# Substitutions in a minibinder against a Fulvivirga DjlA-domain protein

The target is the co-chaperone DjlA N-terminal domain-containing protein from Fulvivirga.

Target sequence: MALSHEEKLSHLLDLMNLAKADEQISKIETIYILKVAERLGIDQLELARLEALGIEKRSIPKAEHHIIPLFHRSLILMGIDTRINDEEIGFCKNLGLQMGLNLYAINDIIQLALNGYEFMDPQQINDIFKKYYN

Starting binder sequence: MESQFKKQAKEAIKEIKRKFPDIMKSLGIDEYLNVDDEDKLVKVLKALKKVRKSSGSGSSFGGFDDDIIELIKLLKAFLII

Folding the sequences together gives this model.
């Protein structure tokens, strides 16, 4: 099942807000967010409208296999510039929790990102979440 | 109306192409860093790592090493976008 339009917009807004977490937006982060928008089929006019107006009600997918890629992109964005800071770490943790991901898995992934694994292969991300399945 | 993110991305892409013209030309990457071919992207990453390795033997120009690292991170991110 694909993401809904509202879920795509909510995701892009989350990435935009993550990029603004320390009140600086790096140029590399803007390129990444633009490419994610392109991948999701959100054109320039919609992106500009989202940037200017936001979204009234966030829409988060329910299936974990849709949520994990969204969380993975937030990790990539957090680590794509020169330095990971506490505001970005906190923002990423909150995103994962709001989407219903396991707290222990989130913490493991954040620790790996801080140690240089911010671009982990999607299978590696999935394997971390699998550790905390019953 | 053009988003602030697109305006900033255009400037960043222009700067990247100015700093790495030979690599960008050899890869055929257009003004939007459009790399839809994964095999080409892997070859780009390999070439950039080689450039970094040859210039990273004690070089302290700062900006050049940081720019290569950022470009490598961005292109790796495109592989898993």
């Amino acid at each position: 099942m694909a993401l809904s339009h509202e879920e795509k917009l909510s995701h892009l807004l989350d990435l935009m807000n993550l990029a603004k977490a320390d009140e600086q937006i790096s140029k590399i982060e803007t390129i990444y967010i633009l490419k994610v928008a392109e991948r999701l089929g959100i054109d320039q006019l919609e992106l500009a409208r989202l940037e200017a107006l936001g979204i009234e009600k966030r829409s988060i997918p329910k299936a974990e296999h849709h949520i994990i890629p969204l969380f993975h992109r937030s990790l990539i964005l957090m680590g794509i510039d020169t330095r990971i800071n506490d505001e970005e770490i906190g923002f990423c943790k909150n995103l994962g929790l709001q989407m219903g991901l396991n707290l222990y898995a989130i913490n493991d992934i954040i620790q790996l990102a801080l140690n240089g694994y911010e671009f982990m292969d999607p299978q590696q991300i999935n394997d971390i979440f699998k550790k905390y399945y019953n | 109306m053009e988003s602030q993110f697109k305006k900033q991305a255009k400037e960043a892409i222009k700067e990247i192409k100015r700093k790495f013209p030979d690599i960008m030309k050899s890869l055929g990457i257009d003004e939007y860093l459009n790399v839809d071919d994964e095999d080409k992207l892997v070859k780009v990453l390999k070439a950039l790592k080689k450039v970094r390795k040859s210039s990273g033997s004690g070089s302290s120009f700062g900006g050049f090493d940081d720019d290569i690292i950022e470009l490598i991170k961005l292109l790796k991110a495109f592989l898993i976008i």

All structures and outcomes here reflect how a prediction model sees the interface, and none comes from an experiment.

## Round 1: Ala12Gly

Binder Ala12, in helix 1, rests against target Lys27 and Ile31. With glycine in its place, predicted affinity is much lower. The variant cannot be placed reliably on the target; in this sequence, the lost methyl group may support packing or helix stability.

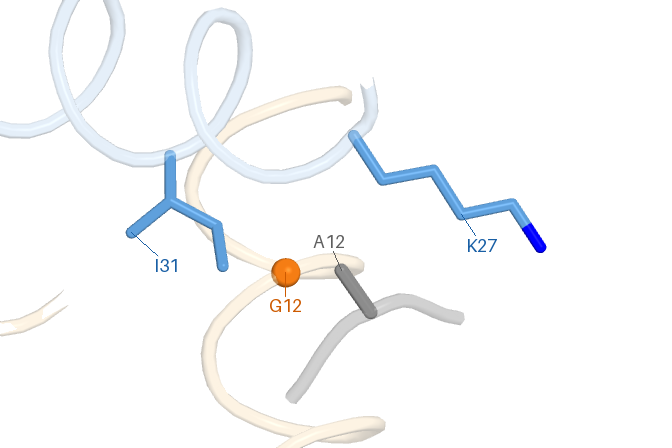
Ala12Gly overlaid on the parent's pose, with the old side chain gray, the new residue orange and target Lys27 and Ile31 blue. Each close-up shows one of several predicted models, with close polar atoms joined by dashes; the description keeps to bonds found in a majority of the models.

## Round 2: Gln8Gly+Leu41Met

In the binder, Gln8 of helix 1 touches target Thr30, while Leu41 of helix 3 has no consistent target contact. The calculation disfavors the pair, and the starting design remains the parent sequence. No dependable binding geometry emerges, and neither substitution can be blamed alone.

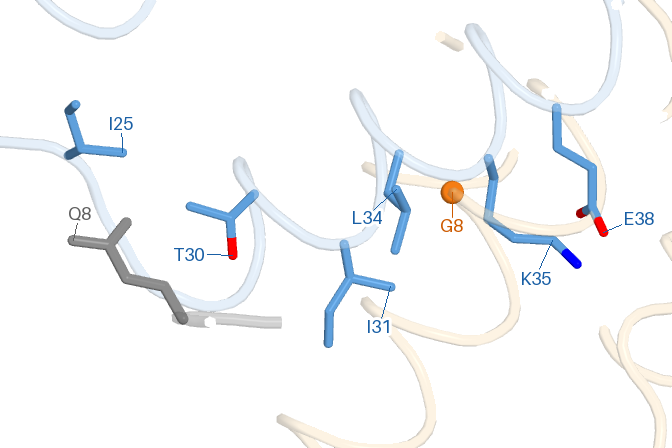
Gln8Gly superimposed on the parent's pose, with target residues including Thr30 and Ile31.

## Round 3: Glu70Gln+Lys73Arg

Both positions lie in binder helix 4. Glu70 touches target Ile28, while Lys73 hydrogen-bonds to the backbone of target Gly79 and Asp81 and lies against target Ile80 and Phe119. Predicted affinity is higher, and the variant becomes the parent sequence.

Gln70 keeps target Ile28 and adds Asp81. Binder Arg73 retains the backbone bonds and trades target Phe119 for a salt bridge with Glu118. Elsewhere, binder Phe5 gains a backbone hydrogen bond to target Glu51, and binder Ile69 and Phe78 reach target Thr82 and Tyr32, respectively. Removing a negative charge and extending a positive one plausibly suits this acidic patch, though the two effects cannot be separated.

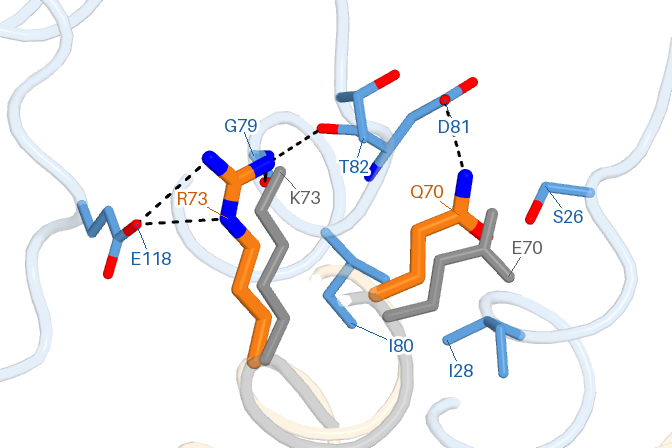
Glu70Gln+Lys73Arg beside target Ile28, Gly79, Asp81 and Glu118.

## Round 4: Leu33Ala

Leu33, in a binder loop, leans on target Ile31. Shortening it to alanine is predicted to be very harmful. The resulting complex is uncertain, but alanine may be too small to cover this hydrophobic residue.

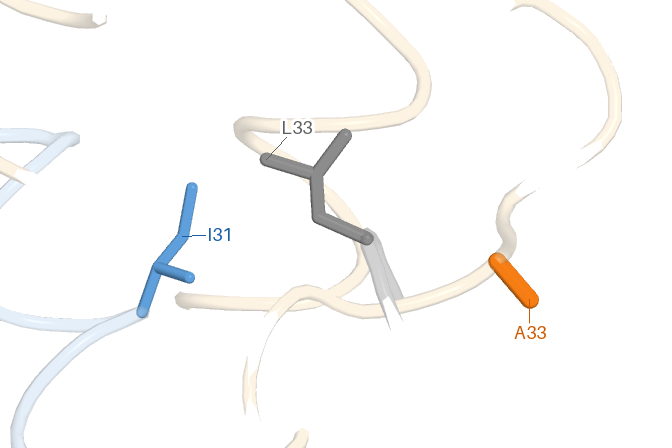
Leu33Ala laid onto the parent's pose beside target Ile31.

## Round 5: Lys76Met+Phe78Glu

On binder helix 4, Lys76 contacts target Met120, and Phe78 contacts target Tyr32 and Lys35. The pair is strongly disfavored by the calculation and yields no trustworthy placement. Putting a carboxylate where an aromatic ring packs could be costly, although Lys76Met may also contribute.

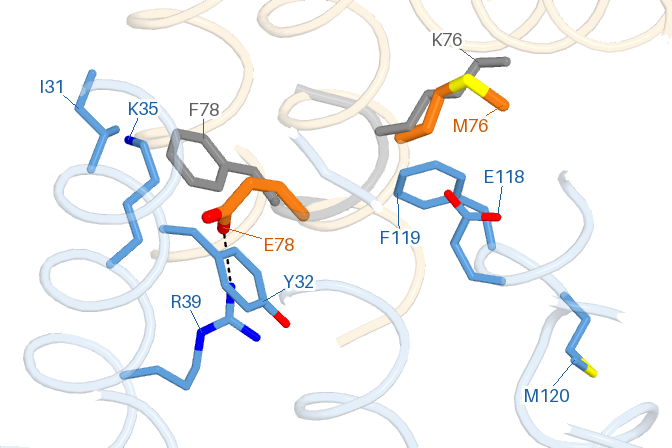
Lys76Met+Phe78Glu with target Tyr32, Lys35 and Met120.

## Round 6: Leu74Ile

Binder Leu74, in helix 4, nestles against target Ile28, Ile31 and Tyr32. Isoleucine lowers predicted affinity and leaves the binding mode unresolved. Since the two residues match in size, shape probably matters: isoleucine branches nearer the backbone and is less suited to a helix.

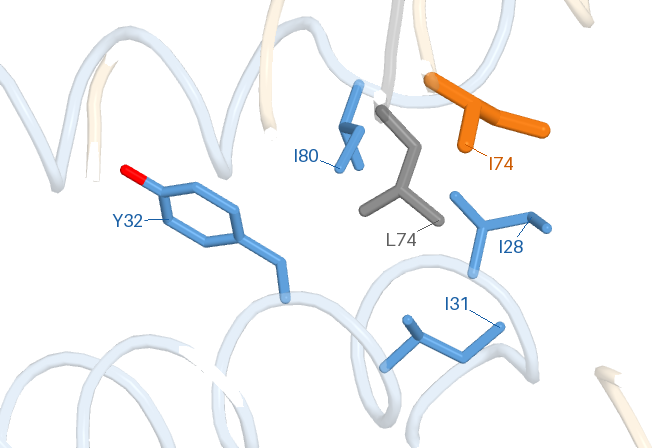
Leu74Ile with target Ile28, Ile31, Tyr32 and Ile80.

## Round 7: Phe5Leu+Ile80Leu

Phe5 of binder helix 1 sits among target Met16, Lys20, Ile25, Thr30, Ile33 and Glu51. Binder Ile80, in helix 4, touches target Ile76 and Met120. With leucine at both positions, predicted affinity is far lower. No new contacts can be trusted; leucine may underfill the phenylalanine site, but neither change is isolated.

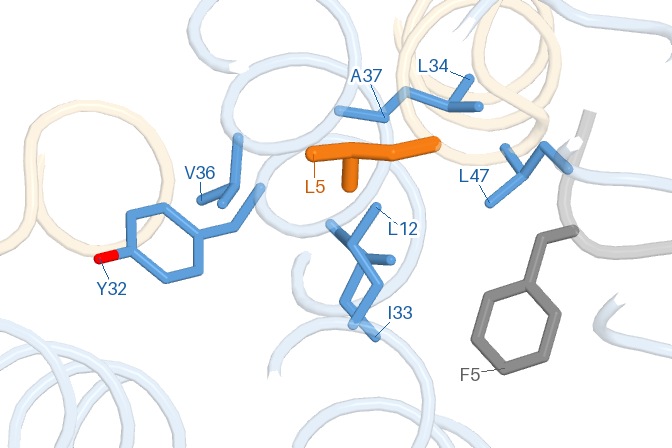
Phe5Leu overlaid on the parent's pose, with target residues including Ile33, Leu34 and Leu47.

## Round 8: Asp66Gly

Asp66 of binder helix 4 lies against target Thr82. The calculation heavily disfavors glycine here and finds no reliable bound arrangement. Besides removing the side chain, glycine may loosen a helix that carries much of the interface.

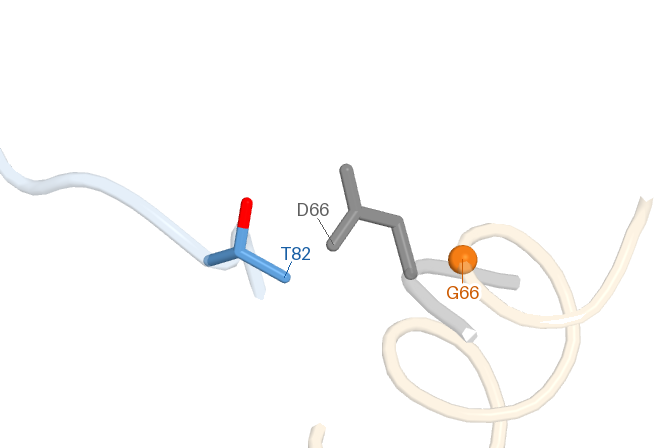
Asp66Gly superimposed on the parent's pose near target Thr82.

## Round 9: Phe5Trp

Tryptophan replaces binder Phe5, whose ring meets target Met16, Ile25, Ile33 and their neighbors. Predicted affinity falls sharply. The binder has no well-defined position, perhaps because the larger indole does not fit the site.

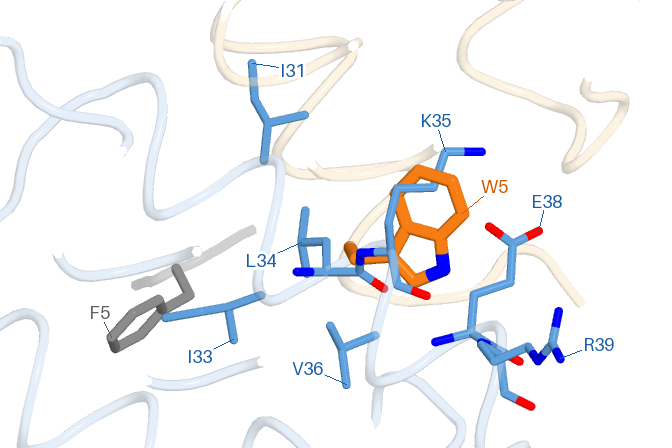
Phe5Trp laid onto the parent's pose, with target residues including Ile31, Ile33 and Leu34.

## Round 10: Phe5Met+Lys76Arg

Binder Phe5 occupies the site around target Met16 and Ile33, and binder Lys76 touches target Met120. Replacing both is predicted to be highly harmful, and the geometry is again uncertain. Lys76Arg may share the blame, but the leucine, tryptophan and methionine variants together suggest a preference for the size and flatness of phenylalanine.

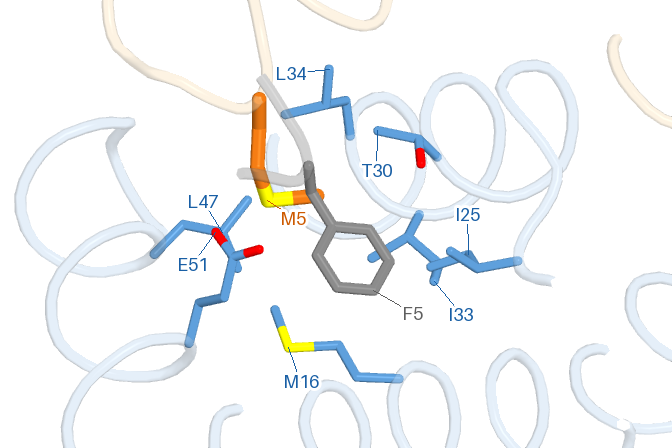
Phe5Met among target Met16, Ile25, Thr30, Ile33 and Glu51.

## Round 11: Gln70Leu

Binder Gln70, in helix 4, spans target Ile28 and Asp81. Predicted affinity is lower with leucine, which keeps only Asp81. Binder Arg73 gains a hydrogen bond to the backbone of target Tyr117 but loses its packing with target Ile80 and Glu118, and binder Ile69 leaves target Thr82. An amide probably suits this partly polar surface better than a hydrocarbon.

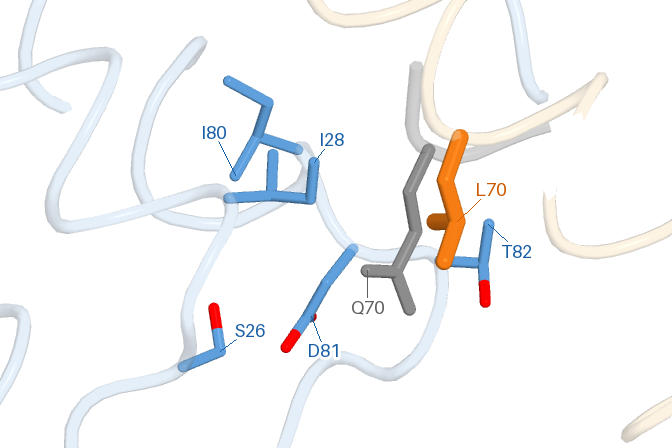
Gln70Leu near target Ile28, Asp81 and Thr82.

## Round 12: Ile16Lys

Ile16 of binder helix 1 only grazes target Ile28 and Ile31. Lysine is strongly disfavored, with no dependable complex predicted. Such light contacts hardly explain the loss; the charge may sit poorly beside these isoleucines or disturb the binder's own core.

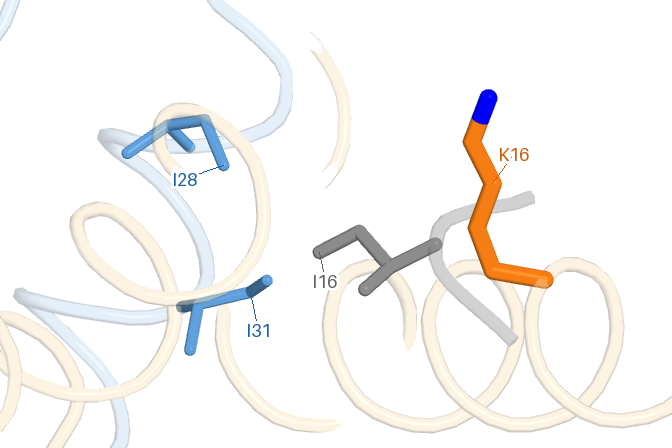
Ile16Lys overlaid on the parent's pose beside target Ile28 and Ile31.

## Round 13: Gln8Gly

Binder Gln8, which rests on target Thr30, now changes to glycine alone. The substitution is predicted to be helpful and enters the parent sequence.

Gly8 just brushes target Lys27 and Thr30. Binder Phe5 loses its backbone bond to target Glu51, and binder Phe78 loses target Tyr32, so the contacts do not explain the gain. A smaller residue may let helix 1 settle closer. The contrast with round 2 could reflect either Leu41Met or the intervening changes in helix 4.

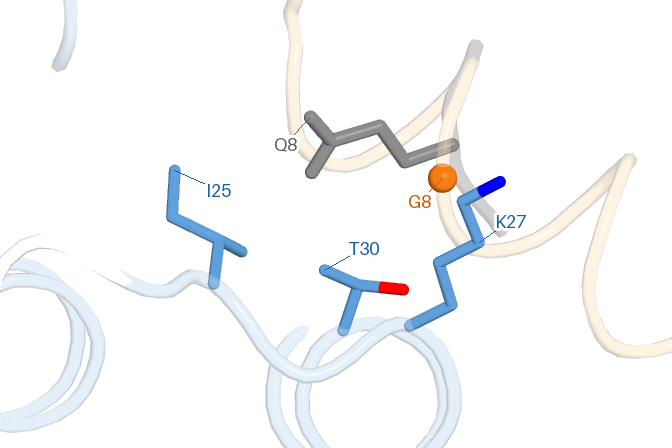
Gln8Gly with target Ile25, Lys27 and Thr30.

## Round 14: Arg18Lys

Arg18, in binder helix 1, makes no lasting contact with the target. Lysine is predicted to be harmless but no better, so the parent sequence stands. Lys18 likewise stays clear, which probably explains the tolerance. Binder Gln4 gains contact with target Glu51, and binder Glu15 a salt bridge with target Lys27, without evident benefit.

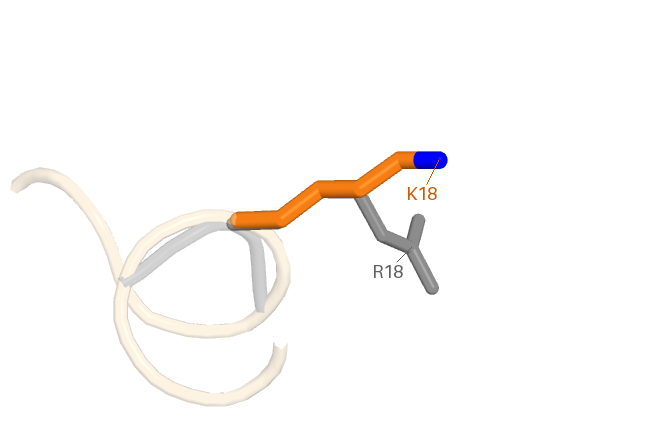
Arg18Lys, with no target residue near enough to be drawn.

## Round 15: Asn34Gly+Phe78Tyr

The binder's loop residue Asn34 lightly touches target Lys35 and Glu38, and its Phe78 lies against that same lysine. Together, the substitutions lower predicted affinity greatly.

Gly34 still grazes target Lys35, and Tyr78 still packs against it. Binder Glu11 loses a salt bridge with target Lys27, while binder Gln4, Arg73 and Ile80 gain contacts. These shifts leave the large penalty unexplained; a looser loop or a poorly accommodated hydroxyl could be responsible.

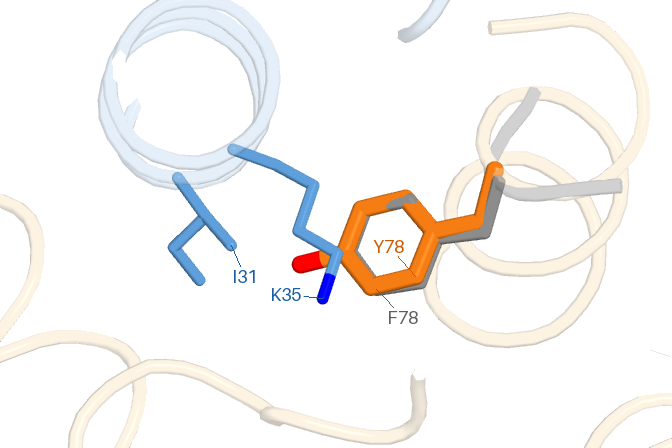
Phe78Tyr beside target Ile31 and Lys35.

## Round 16: Ala12Gly

Binder Ala12 still contacts target Lys27 and Ile31, now in a parent sequence carrying Gln8Gly+Glu70Gln+Lys73Arg. Here the calculation favors glycine, and it is retained.

Gly12 only skims both target residues. Binder Glu15 gains a salt bridge with target Lys27, and binder Gln70 loses target Ile28. That bridge also appears in round 14, so it is unlikely to be the whole explanation. The reversal from round 1 shows a dependence on context: with Gly8 one turn away, a flatter helix face may fit more closely.

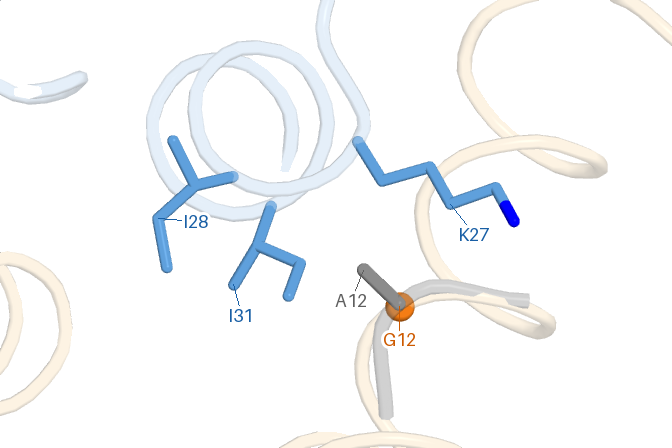
Ala12Gly with target Lys27, Ile28 and Ile31.

## Round 17: Lys6Ala+Ile80Leu

Lys6 of binder helix 1 packs against and hydrogen-bonds to target Gln44, while binder Ile80 touches target Ile76. Predicted affinity rises, and both substitutions join the parent sequence.

Ala6 makes only glancing contact with target Leu34 and Gln44. Leu80 keeps target Ile76 and adds Phe119 and Asp121. This broader packing is a plausible cause, although Lys6Ala may contribute. The result also points toward Phe5Leu as the liability in round 7.

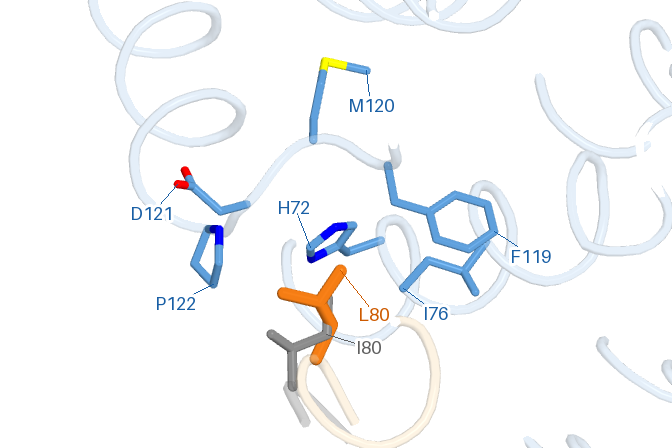
Binder Ile80Leu among target Ile76, Phe119, Met120 and Asp121.

## Round 18: Lys17Ile

Binder Lys17, in helix 1, has no stable partner on the target. Isoleucine is predicted to be harmful, though it makes no steady contact either. Target Lys35 exchanges a hydrogen bond with binder Asn34 for one with the backbone of binder Leu33. The cause is unclear and may lie within the binder's fold.

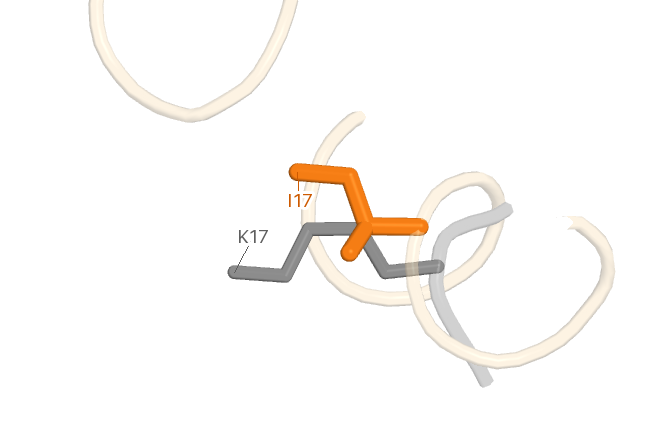
Lys17Ile, with no target residue within drawing distance.

## Round 19: Gln70Tyr+Ala77Leu

In binder helix 4, Gln70 touches target Ile28 in the parent's current model, and Ala77 sits against target Tyr32. Predicted affinity is much lower for the pair, which is discarded. No reliable complex is obtained; either larger side chain could crowd the interface.

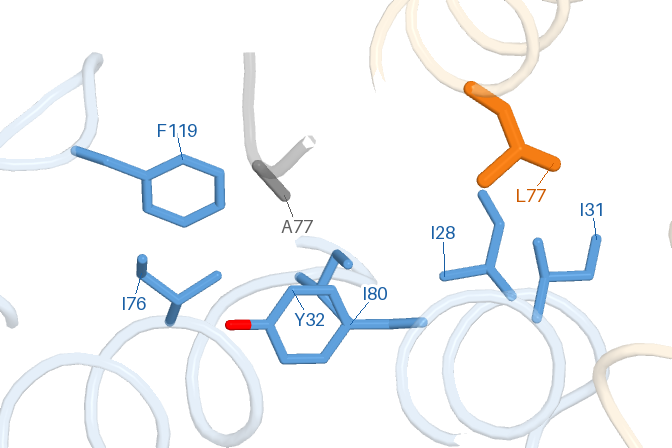
Ala77Leu laid onto the parent's pose, with target residues including Ile28, Tyr32 and Ile76.

## The resulting design and the target's preferences

The best design is that of round 17, carrying Lys6Ala+Gln8Gly+Ala12Gly+Glu70Gln+Lys73Arg+Ile80Leu. Its predicted affinity is far higher than that of the starting design, and its interface is modelled with confidence.

Final binder sequence: MESQFAKGAKEGIKEIKRKFPDIMKSLGIDEYLNVDDEDKLVKVLKALKKVRKSSGSGSSFGGFDDDIIQLIRLLKAFLLI

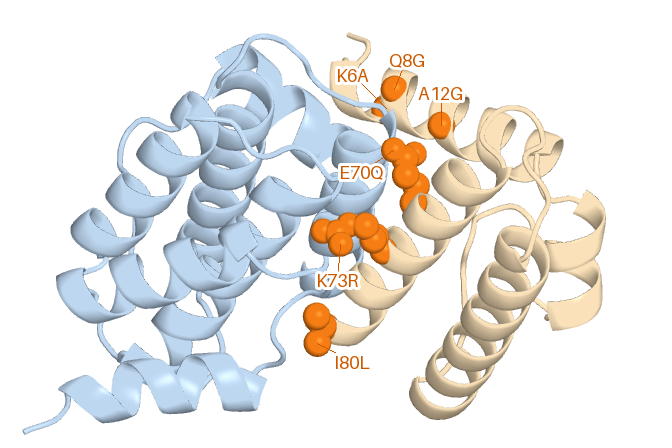
The whole final complex, with the target pale blue, the binder pale orange and side chains that differ from the start as orange spheres.

The predictions favor a binder that engages the target's hydrophobic Ile28, Ile31 and Tyr32 with helices 1 and 4, assisted by leucine at loop position 33. On helix 1, they favor phenylalanine at position 5, among target Met16, Ile25 and Ile33, followed by a face of small residues. In the final model, the backbones of binder Gly8 and Ala9 hydrogen-bond to target Thr30, and binder Glu15 pairs with target Lys27. Glycine at position 12 is favored only in the background containing Gly8, Gln70 and Arg73.

On helix 4, the predictions favor neutral, polar Gln70 together with Arg73, which finally bonds to the backbone of target Gly79 and Tyr117. Nonpolar packing comes from binder Leu74 on target Ile28 and Ile31, Ala77 on target Tyr32, Phe78 on target Ile31 and Lys35, and Leu80 on target Ile76 and Phe119. Binder Ile13 and Ile81 also pack against the target but remain untested.

The calculation disfavors reshaping binder Phe5 or Leu74, trimming Leu33 or Asp66, placing lysine at position 16, and making position 17 or 70 hydrophobic. Replacing Lys76 or Phe78 and enlarging Ala77 also look risky, although that evidence comes only from paired substitutions.